A nanobody against GDP-mannose pyrophosphatase from Verrucomicrobiota

Target GDP-mannose pyrophosphatase: MSVPALWNLTQENLHAPCVVFDVYKEHFKHPTDGREGDFYVAHAPDWVTVVPVTRDGKIILVRQFRFGIRRLSWEFPGGVIDEGEDFLRAAARETAEETGFTGDAPVPLGSAAANPAIFNNRCRFVLIENCVRTTETHFDANEEIEMKLATPQETLDIARRGEMEHALMLAALAKAVLLRPQLFAR

Starting nanobody, numbered sequentially rather than by an antibody scheme: QVQLQESGGGSVQAGGSLRLSCVASGSIRSIDLMDWYRQAPGKQRELVAGIFDSGVTNYGDFVKGRFTISRDNAKNTVYLQMDSLKPEDTAVYYCAALIETLGGIVRIYWGHGTQVTVSS

Folding the sequences together gives this model.
Amino acid sequence: MSVPALWNLTQENLHAPCVVFDVYKEHFKHPTDGREGDFYVAHAPDWVTVVPVTRDGKIILVRQFRFGIRRLSWEFPGGVIDEGEDFLRAAARETAEETGFTGDAPVPLGSAAANPAIFNNRCRFVLIENCVRTTETHFDANEEIEMKLATPQETLDIARRGEMEHALMLAALAKAVLLRPQLFAR
Amino acid sequence: QVQLQESGGGSVQAGGSLRLSCVASGSIRSIDLMDWYRQAPGKQRELVAGIFDSGVTNYGDFVKGRFTISRDNAKNTVYLQMDSLKPEDTAVYYCAALIETLGGIVRIYWGHGTQVTVSS
Repeated sequence: MSVPALWNLTQENLHAPCVVFDVYKEHFKHPTDGREGDFYVAHAPDWVTVVPVTRDGKIILVRQFRFGIRRLSWEFPGGVIDEGEDFLRAAARETAEETGFTGDAPVPLGSAAANPAIFNNRCRFVLIENCVRTTETHFDANEEIEMKLATPQETLDIARRGEMEHALMLAALAKAVLLRPQLFAR
Repeated sequence: QVQLQESGGGSVQAGGSLRLSCVASGSIRSIDLMDWYRQAPGKQRELVAGIFDSGVTNYGDFVKGRFTISRDNAKNTVYLQMDSLKPEDTAVYYCAALIETLGGIVRIYWGHGTQVTVSS
């Protein structure tokens, strides 16, 4: 019975620049048995996904059109971590930009690979508590974003109904339920 | 359609008081958050105060206990009691609210603004 091996990256070449990610053709060799192959891997920046909780205990959700699936999706706020930016600072920045809310110092909830079969990036999950509205929102010309203050139970119901289409949003919710169960016990 | 209408603005001497009101009307299911913002000429719009439907409040740092926000959920109305007014409080004051309509749309709505002028 064989166990999975850690294959070695031996060469990579840019295949397609796609603005927000680049596709690389990466050559890998098996460490012990001579197998080798080419695999296409998307290189993308890490993201942050934020579970922002208002001072009165509601979760801030946003909804927008997702071009990849051509559907609206209820989601936690978040975005790309800028080069050189601390991900906890990115979490606070993205929350303020998308919702106008700011809160306590951000707390990490862990991370997950975005799509480890073909992407090399991770999503960082972050909790921000005691959020209040402090700024107005600013959107690009192509952005139409709804915002909702949902109870933790309403948030679970939104996920249960399939209205949270993004898999990493379900992962963020799972992290919040696992690491802050008292938020959802009410 | 949902509309927000401010009232209660005007001119007052420094040290005086004003009470602003904002009424939300139309096809409203719920109002989660009601805010007051202000904008002075040549400045960015800034938060004055906010109040959640639970009654939990927040204030901009410049308020320093001089203003009090309150709301009447039955009347879909938010109030801003402004005491100890200073000339630097001169601005247009805007009501904003996060509203879910009877049609299920959830978004932020803005009022037209009401002028507050504080003379020295």

Every structure and binding effect described here is a computed prediction, not a measurement.

1. The CDR2 substitution p.Asn58Arg gives a large predicted loss against the starting design, our initial reference. Binder Asn58 lies against target Val132 and hydrogen-bonds to the backbone of target Arg133, whereas the arginine variant finds no reliable binding mode. A long, charged side chain probably cannot reproduce the close fit of the short amide.

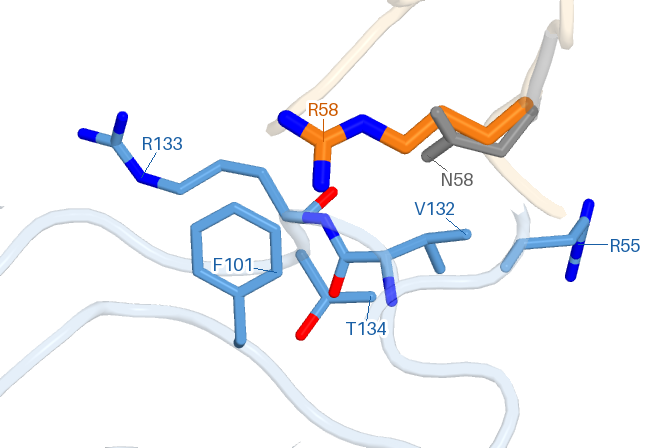
p.Asn58Arg is overlaid on the reference pose, with the old side chain gray, the new one orange, and target residues including Val132 and Arg133 blue. Here and below, any dashes link polar atoms that lie close in one sampled model; some don't hold up in repeat predictions, and the text doesn't count them.

2. In CDR3, p.Val106Glu ranks far lower than the reference. The backbone of binder Val106 hydrogen-bonds to target Glu146, but with glutamate the placement of the nanobody becomes uncertain. The extra length may be hard to accommodate, as may a negative charge near that target carboxylate.

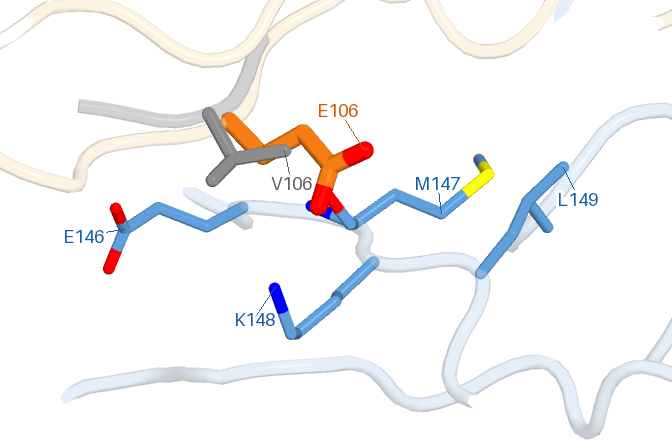
p.Val106Glu is shown beside target Glu146, Met147, Lys148 and Leu149.

3. With p.Asp32Val/p.Asn58Gly, predicted binding is greatly reduced. In the reference, binder Asp32 touches target Leu149 and binder Asn58 holds the target backbone; the variant has no dependable pose. Glycine removes the amide and valine removes a charge, and either could be responsible.

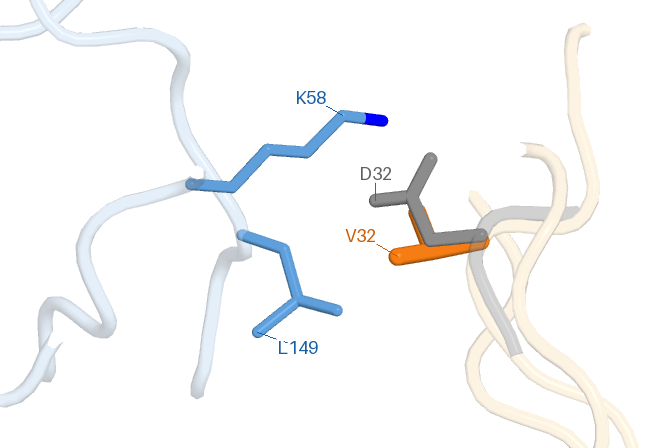
p.Asp32Val is superimposed on the reference pose near target Lys58 and Leu149.

4. The pair p.Ile105Gln/p.Ile108Thr brings a predicted gain and becomes the reference. Binder residue 105 only grazes target Glu146, before and after. At binder position 108, hydrophobic packing against target Met147 gives way to a hydrogen bond with target Arg133, which in turn loses its bond to binder Tyr37. A small hydroxyl-bearing side chain plausibly suits the neighbouring arginine, although the two substitutions are not tested separately.

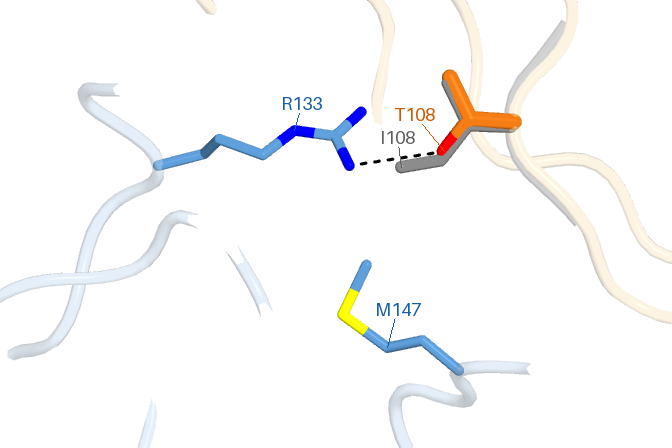
p.Ile108Thr appears with target Arg133 and Met147.

5. The modelled interaction gets weaker with p.Leu33Met/p.Thr108Met. Binder Met33 rests against target Phe101 and Arg133, as leucine does. Binder Met108 reaches target Arg133 and Phe139 but gives up the threonine's hydrogen bond. Packing may be a poor exchange for that polar contact, though the more flexible side chain at 33 could also contribute.

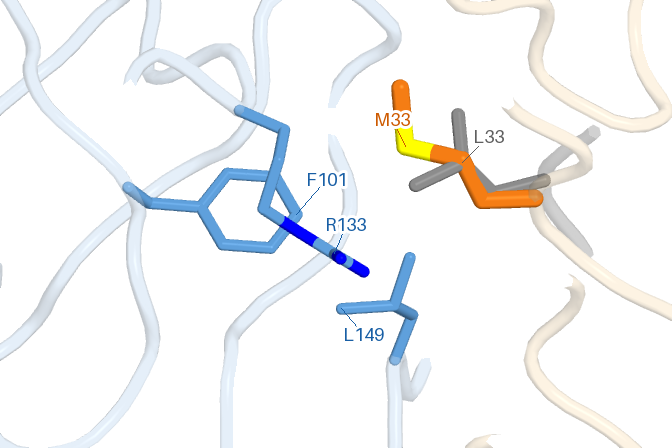
p.Leu33Met is drawn with target Phe101, Arg133 and Leu149.

6. Predicted binding is improved by p.Val106Ser, which is carried forward. Valine's packing against target Glu146, Met147 and Lys148 goes, but the backbone bond to Glu146 stays, and serine hydrogen-bonds to the Met147 backbone through both its main chain and its hydroxyl. Elsewhere, binder Asp32 gains a bond to the backbone of target Leu149, and binder Glu100 recovers the salt bridge to target Lys148 seen in the starting design. The smaller residue seems to let CDR3 settle against this target strand.

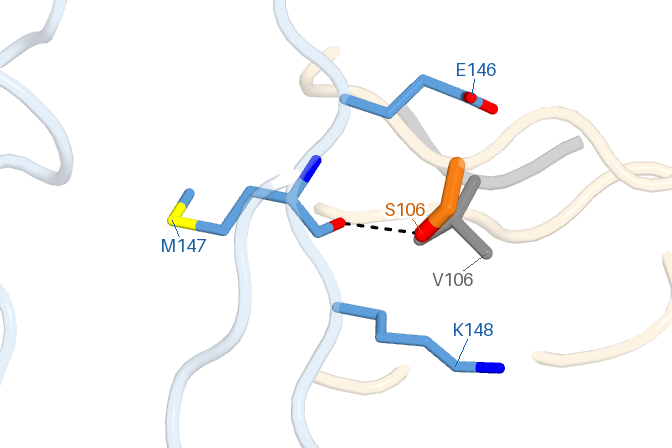
p.Val106Ser is shown alongside target Glu146, Met147 and Lys148.

7. At the same position, p.Ser106Asp produces a large predicted loss. Aspartate keeps the backbone bond to target Glu146 and forms a salt bridge with target Lys148. However, the bonds to target Met147 disappear, as does the one from binder Asp32 to target Leu149. Close backbone pairing appears to be worth more here than an added charge pair.

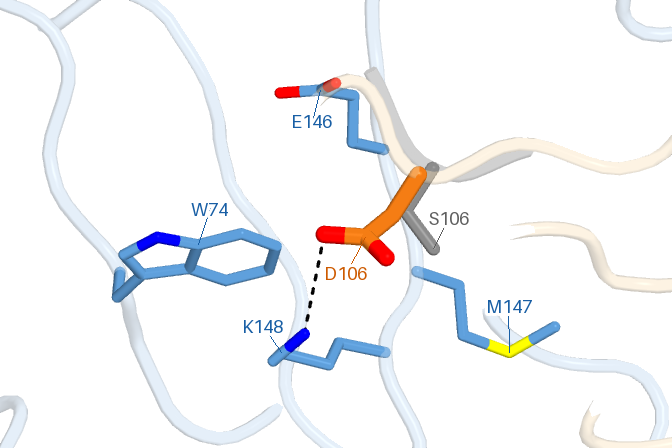
p.Ser106Asp is seen among target Trp74, Glu146, Met147 and Lys148.

8. The variant p.Asp35Glu/p.Gln105Glu/p.Ser106Leu ranks far lower. No trustworthy complex emerges, so only the old contacts offer clues. Lengthening binder Asp35 could disturb its salt bridge with target Arg133, binder Glu105 brings a like charge near target Glu146, and leucine adds bulk where serine meets the target backbone. Their effects cannot be separated.

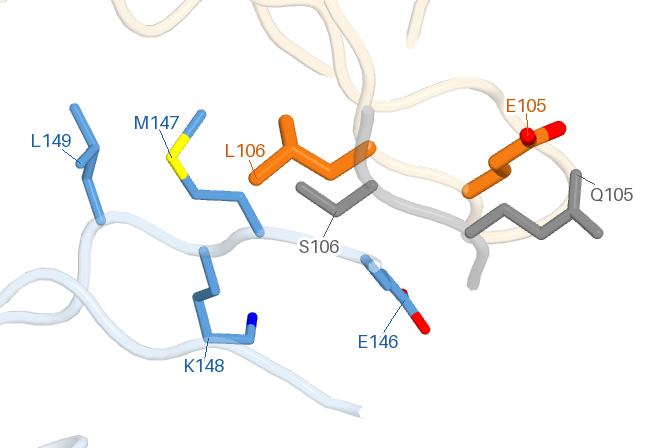
p.Ser106Leu and p.Gln105Glu appear beside the target strand from Glu146 to Leu149.

9. Combining p.Asp53Tyr/p.Asn58Gln/p.Leu98Trp makes the modelled interaction much weaker, with no settled pose. Replacing binder Asp53 removes a possible repulsion from target Asp56, but also a salt bridge with target Lys58. Glutamine may overshoot the backbone contact made by binder Asn58, and tryptophan may be too large where binder Leu98 meets target Met147 and Leu149.

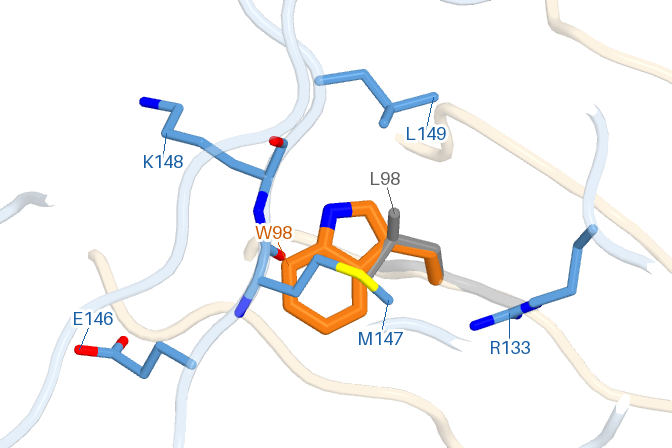
p.Leu98Trp is laid onto the reference pose near target Met147 and Leu149.

10. For p.Asp35Arg/p.Ser54Asp/p.Gly104Lys, the predicted loss is large and the binding mode is unresolved. Charge offers a likely explanation: arginine replaces the acidic partner of target Arg133, while aspartate replaces a serine that hydrogen-bonds to target Asp56. Binder Gly104 only brushes target Arg63 and Glu146, though losing glycine could alter the loop's shape.

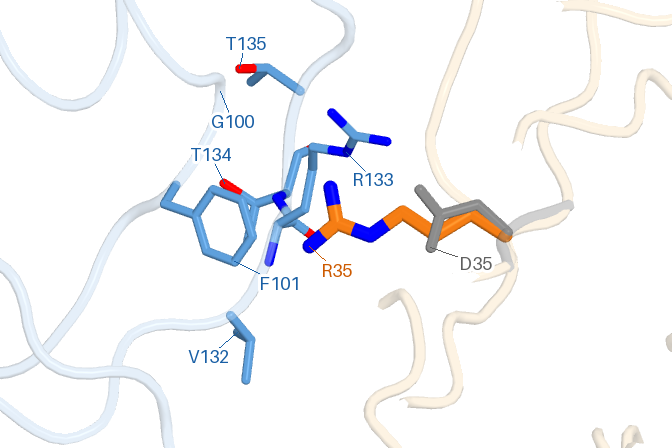
p.Asp35Arg is overlaid on the reference pose beside target Phe101, Arg133 and Thr135.

11. Predicted binding is reduced with p.Phe52Leu/p.Ser106Ala/p.Thr108Ile. Binder Phe52 sits among target Thr54, Asp56, Phe101, Val132 and Leu149, a patch that leucine hardly reaches. Binder Ala106 keeps the main-chain bonds but lacks the hydroxyl. Binder Ile108 returns to target Met147, and binder Tyr37 regains its bond to target Arg133. The lost aromatic packing is a plausible cause, but it is not isolated.

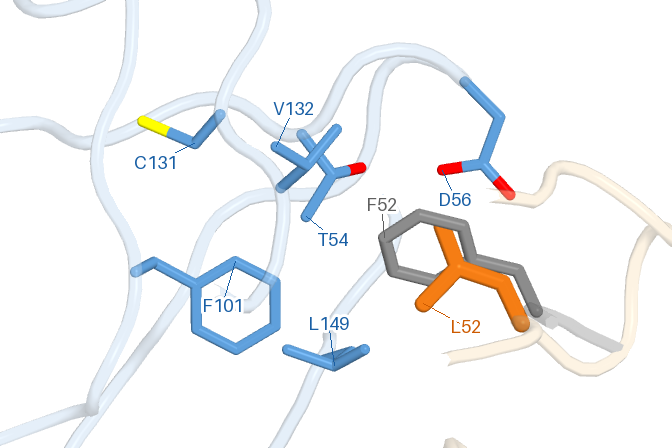
p.Phe52Leu is shown with target Thr54, Asp56, Phe101, Val132 and Leu149.

12. The combination p.Ser54Arg/p.Asn58Leu/p.Thr108Tyr ranks far below the reference and cannot be placed reliably. Each substitution replaces a compact hydrogen-bonding residue, whose target partners are Asp56, the Arg133 backbone and Arg133, respectively. Arginine might in principle pair with target Asp56, but any such benefit does not rescue this bulkier set.

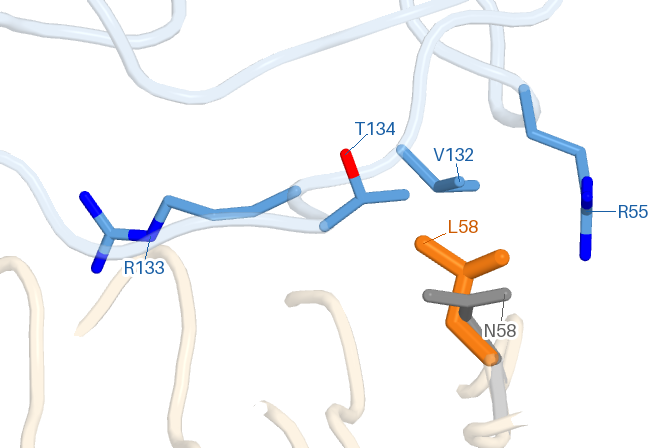
p.Asn58Leu is superimposed on the reference pose with target Arg55, Val132, Arg133 and Thr134.

13. A large predicted loss follows p.Leu98Trp/p.Ser106Arg, and the pose is again uncertain. Binder Leu98 and Ser106 both contact target Met147 in the reference, so enlarging them probably crowds the same strand. Arginine would also put a positive charge near target Lys148.

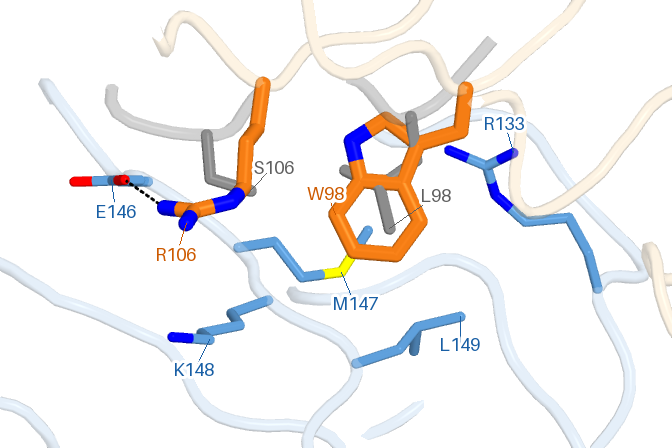
p.Ser106Arg and p.Leu98Trp are drawn with target Arg133 and Glu146 through Leu149.

14. With p.Val56Tyr/p.Gln105Tyr/p.Thr108Met, the modelled interaction gets much weaker. In the reference, binder Val56 leans on target Arg55 and Asp56, binder Gln105 skims target Glu146, and binder Thr108 bonds to target Arg133. Added bulk or the missing hydroxyl could matter, but the variant yields no credible complex in which to check.

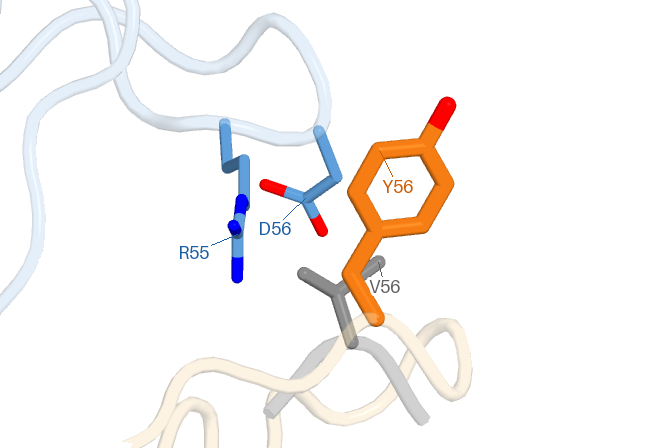
p.Val56Tyr appears next to target Arg55 and Asp56.

15. The variant p.Thr57Trp/p.Ile99Ala/p.Ser106Ala ranks higher and becomes the reference. Binder Trp57 keeps threonine's backbone bond to target Arg55, and binder residue 99 makes no persistent target contact in either form. Binder Ala106 loses the hydroxyl bond but preserves the main-chain bonds to target Glu146 and Met147, and now touches target Lys148. Binder Asp32 also gains a salt bridge with target Lys58. The hydroxyl thus looks dispensable, although the contacts do not reveal which substitution brings the gain.

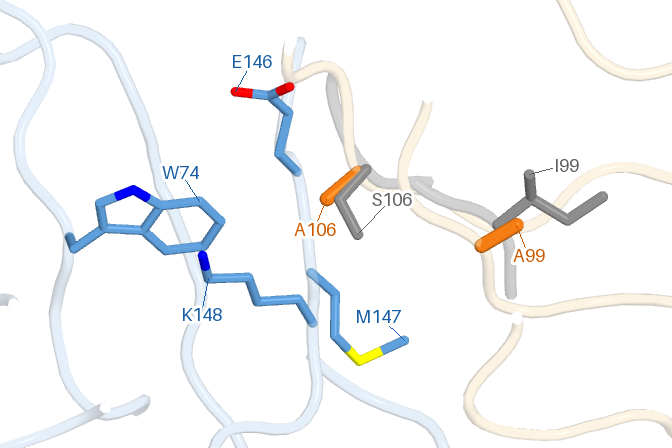
p.Ser106Ala and p.Ile99Ala are shown with target Trp74, Glu146, Met147 and Lys148.

16. Predicted binding is sharply reduced by p.Gln105Tyr/p.Thr108Met. Binder Tyr105 remains at the fringe of target Glu146. Binder Met108 lies against target Arg133 without hydrogen-bonding to it, and binder Leu33 loses contact with target Phe101. This fits a preference for threonine at 108, though a cost from the tyrosine cannot be excluded.

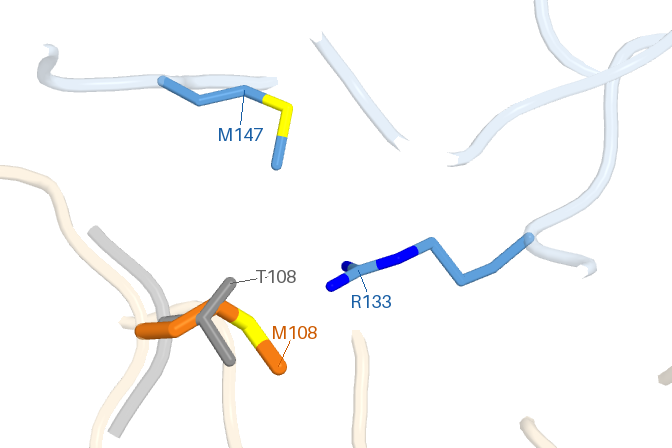
p.Thr108Met is seen beside target Arg133 and Met147.

17. The set p.Asp32Tyr/p.Leu33Ile/p.Ser54Thr gives a large predicted loss and no well-defined pose. Tyrosine cannot replace the salt bridge from binder Asp32 to target Lys58, and may disrupt the bond to target Leu149. The other substitutions look conservative, but both add branching next to the backbone, which could upset the fit of binder residue 33 against target Phe101 and Arg133, or of binder residue 54 against target Asp56.

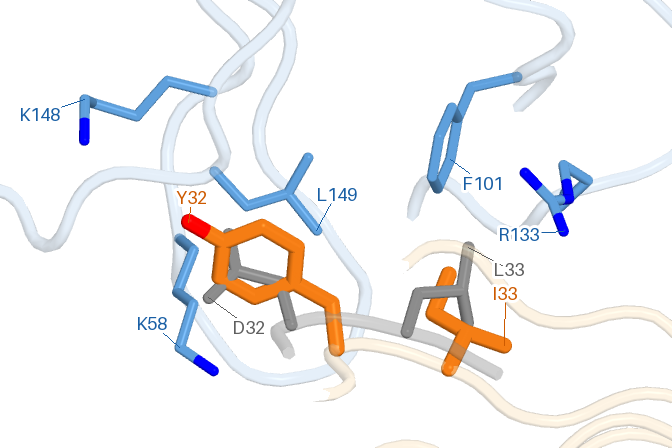
p.Asp32Tyr and p.Leu33Ile appear with target Lys58, Phe101, Arg133 and Leu149.

18. On its own, p.Leu33Trp ranks far lower than the reference. Binder Leu33 nestles against target Phe101 and Arg133, whereas the tryptophan variant has no reliable placement. The space probably cannot take an indole ring.

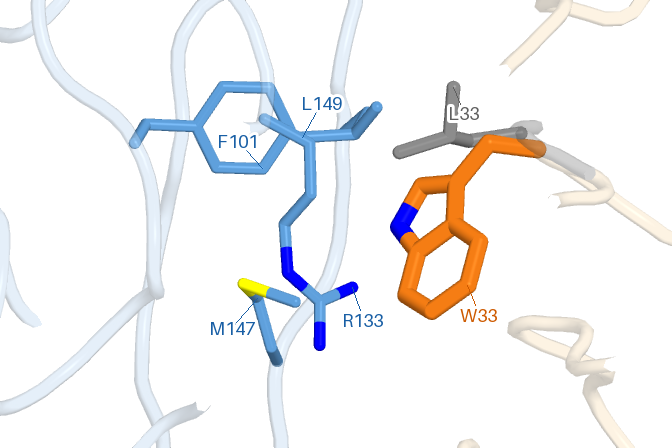
p.Leu33Trp is drawn among target Phe101, Arg133, Met147 and Leu149.

The best design is variant 15, which carries p.Thr57Trp/p.Ile99Ala/p.Ile105Gln/p.Val106Ala/p.Ile108Thr relative to the start. It ranks far higher than the starting nanobody, and its interface is predicted with confidence.

Final sequence: QVQLQESGGGSVQAGGSLRLSCVASGSIRSIDLMDWYRQAPGKQRELVAGIFDSGVWNYGDFVKGRFTISRDNAKNTVYLQMDSLKPEDTAVYYCAALAETLGGQARTYWGHGTQVTVSS

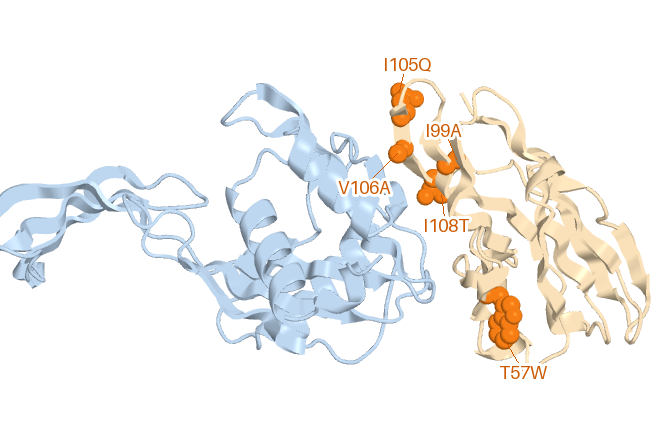
The final complex shows the target in pale blue and the binder in pale orange, with side chains that differ from the start as orange spheres.

Against this target, the predictions favor a binder whose CDR3 lies close along the target strand from Glu146 to Leu149. That calls for a very small residue at binder position 106, serine or alanine, so that the backbones can pair. Binder Leu98 supplies hydrophobic packing on this strand, and binder Glu100 complements target Lys148.

Around target Arg133, the favored binder residues are compact: Asp35 for the salt bridge, Asn58 and Thr108 for hydrogen bonds, and Leu33 for packing. The best model also keeps aromatic binder Phe52 on the patch around target Phe101 and Val132, binder Ser54 against target Asp56, and acidic binder residues 32 and 53 beside target Lys58. Binder framework residues Tyr37, Arg45, Leu47 and Trp110 cover target Thr134 to Glu136, but are never varied.

The evidence is most direct at binder positions 33, 58 and 106, where single substitutions are tested; the other preferences rest on combinations and modelled contacts. The predictions argue against a large ring at 33, replacing the short amide at 58, and bulk or charge at 106, even when a new salt bridge forms. More tentatively, they disfavor larger hydrophobic residues at 108, losing the ring at 52, and adding like charges opposite target Arg133 or Asp56.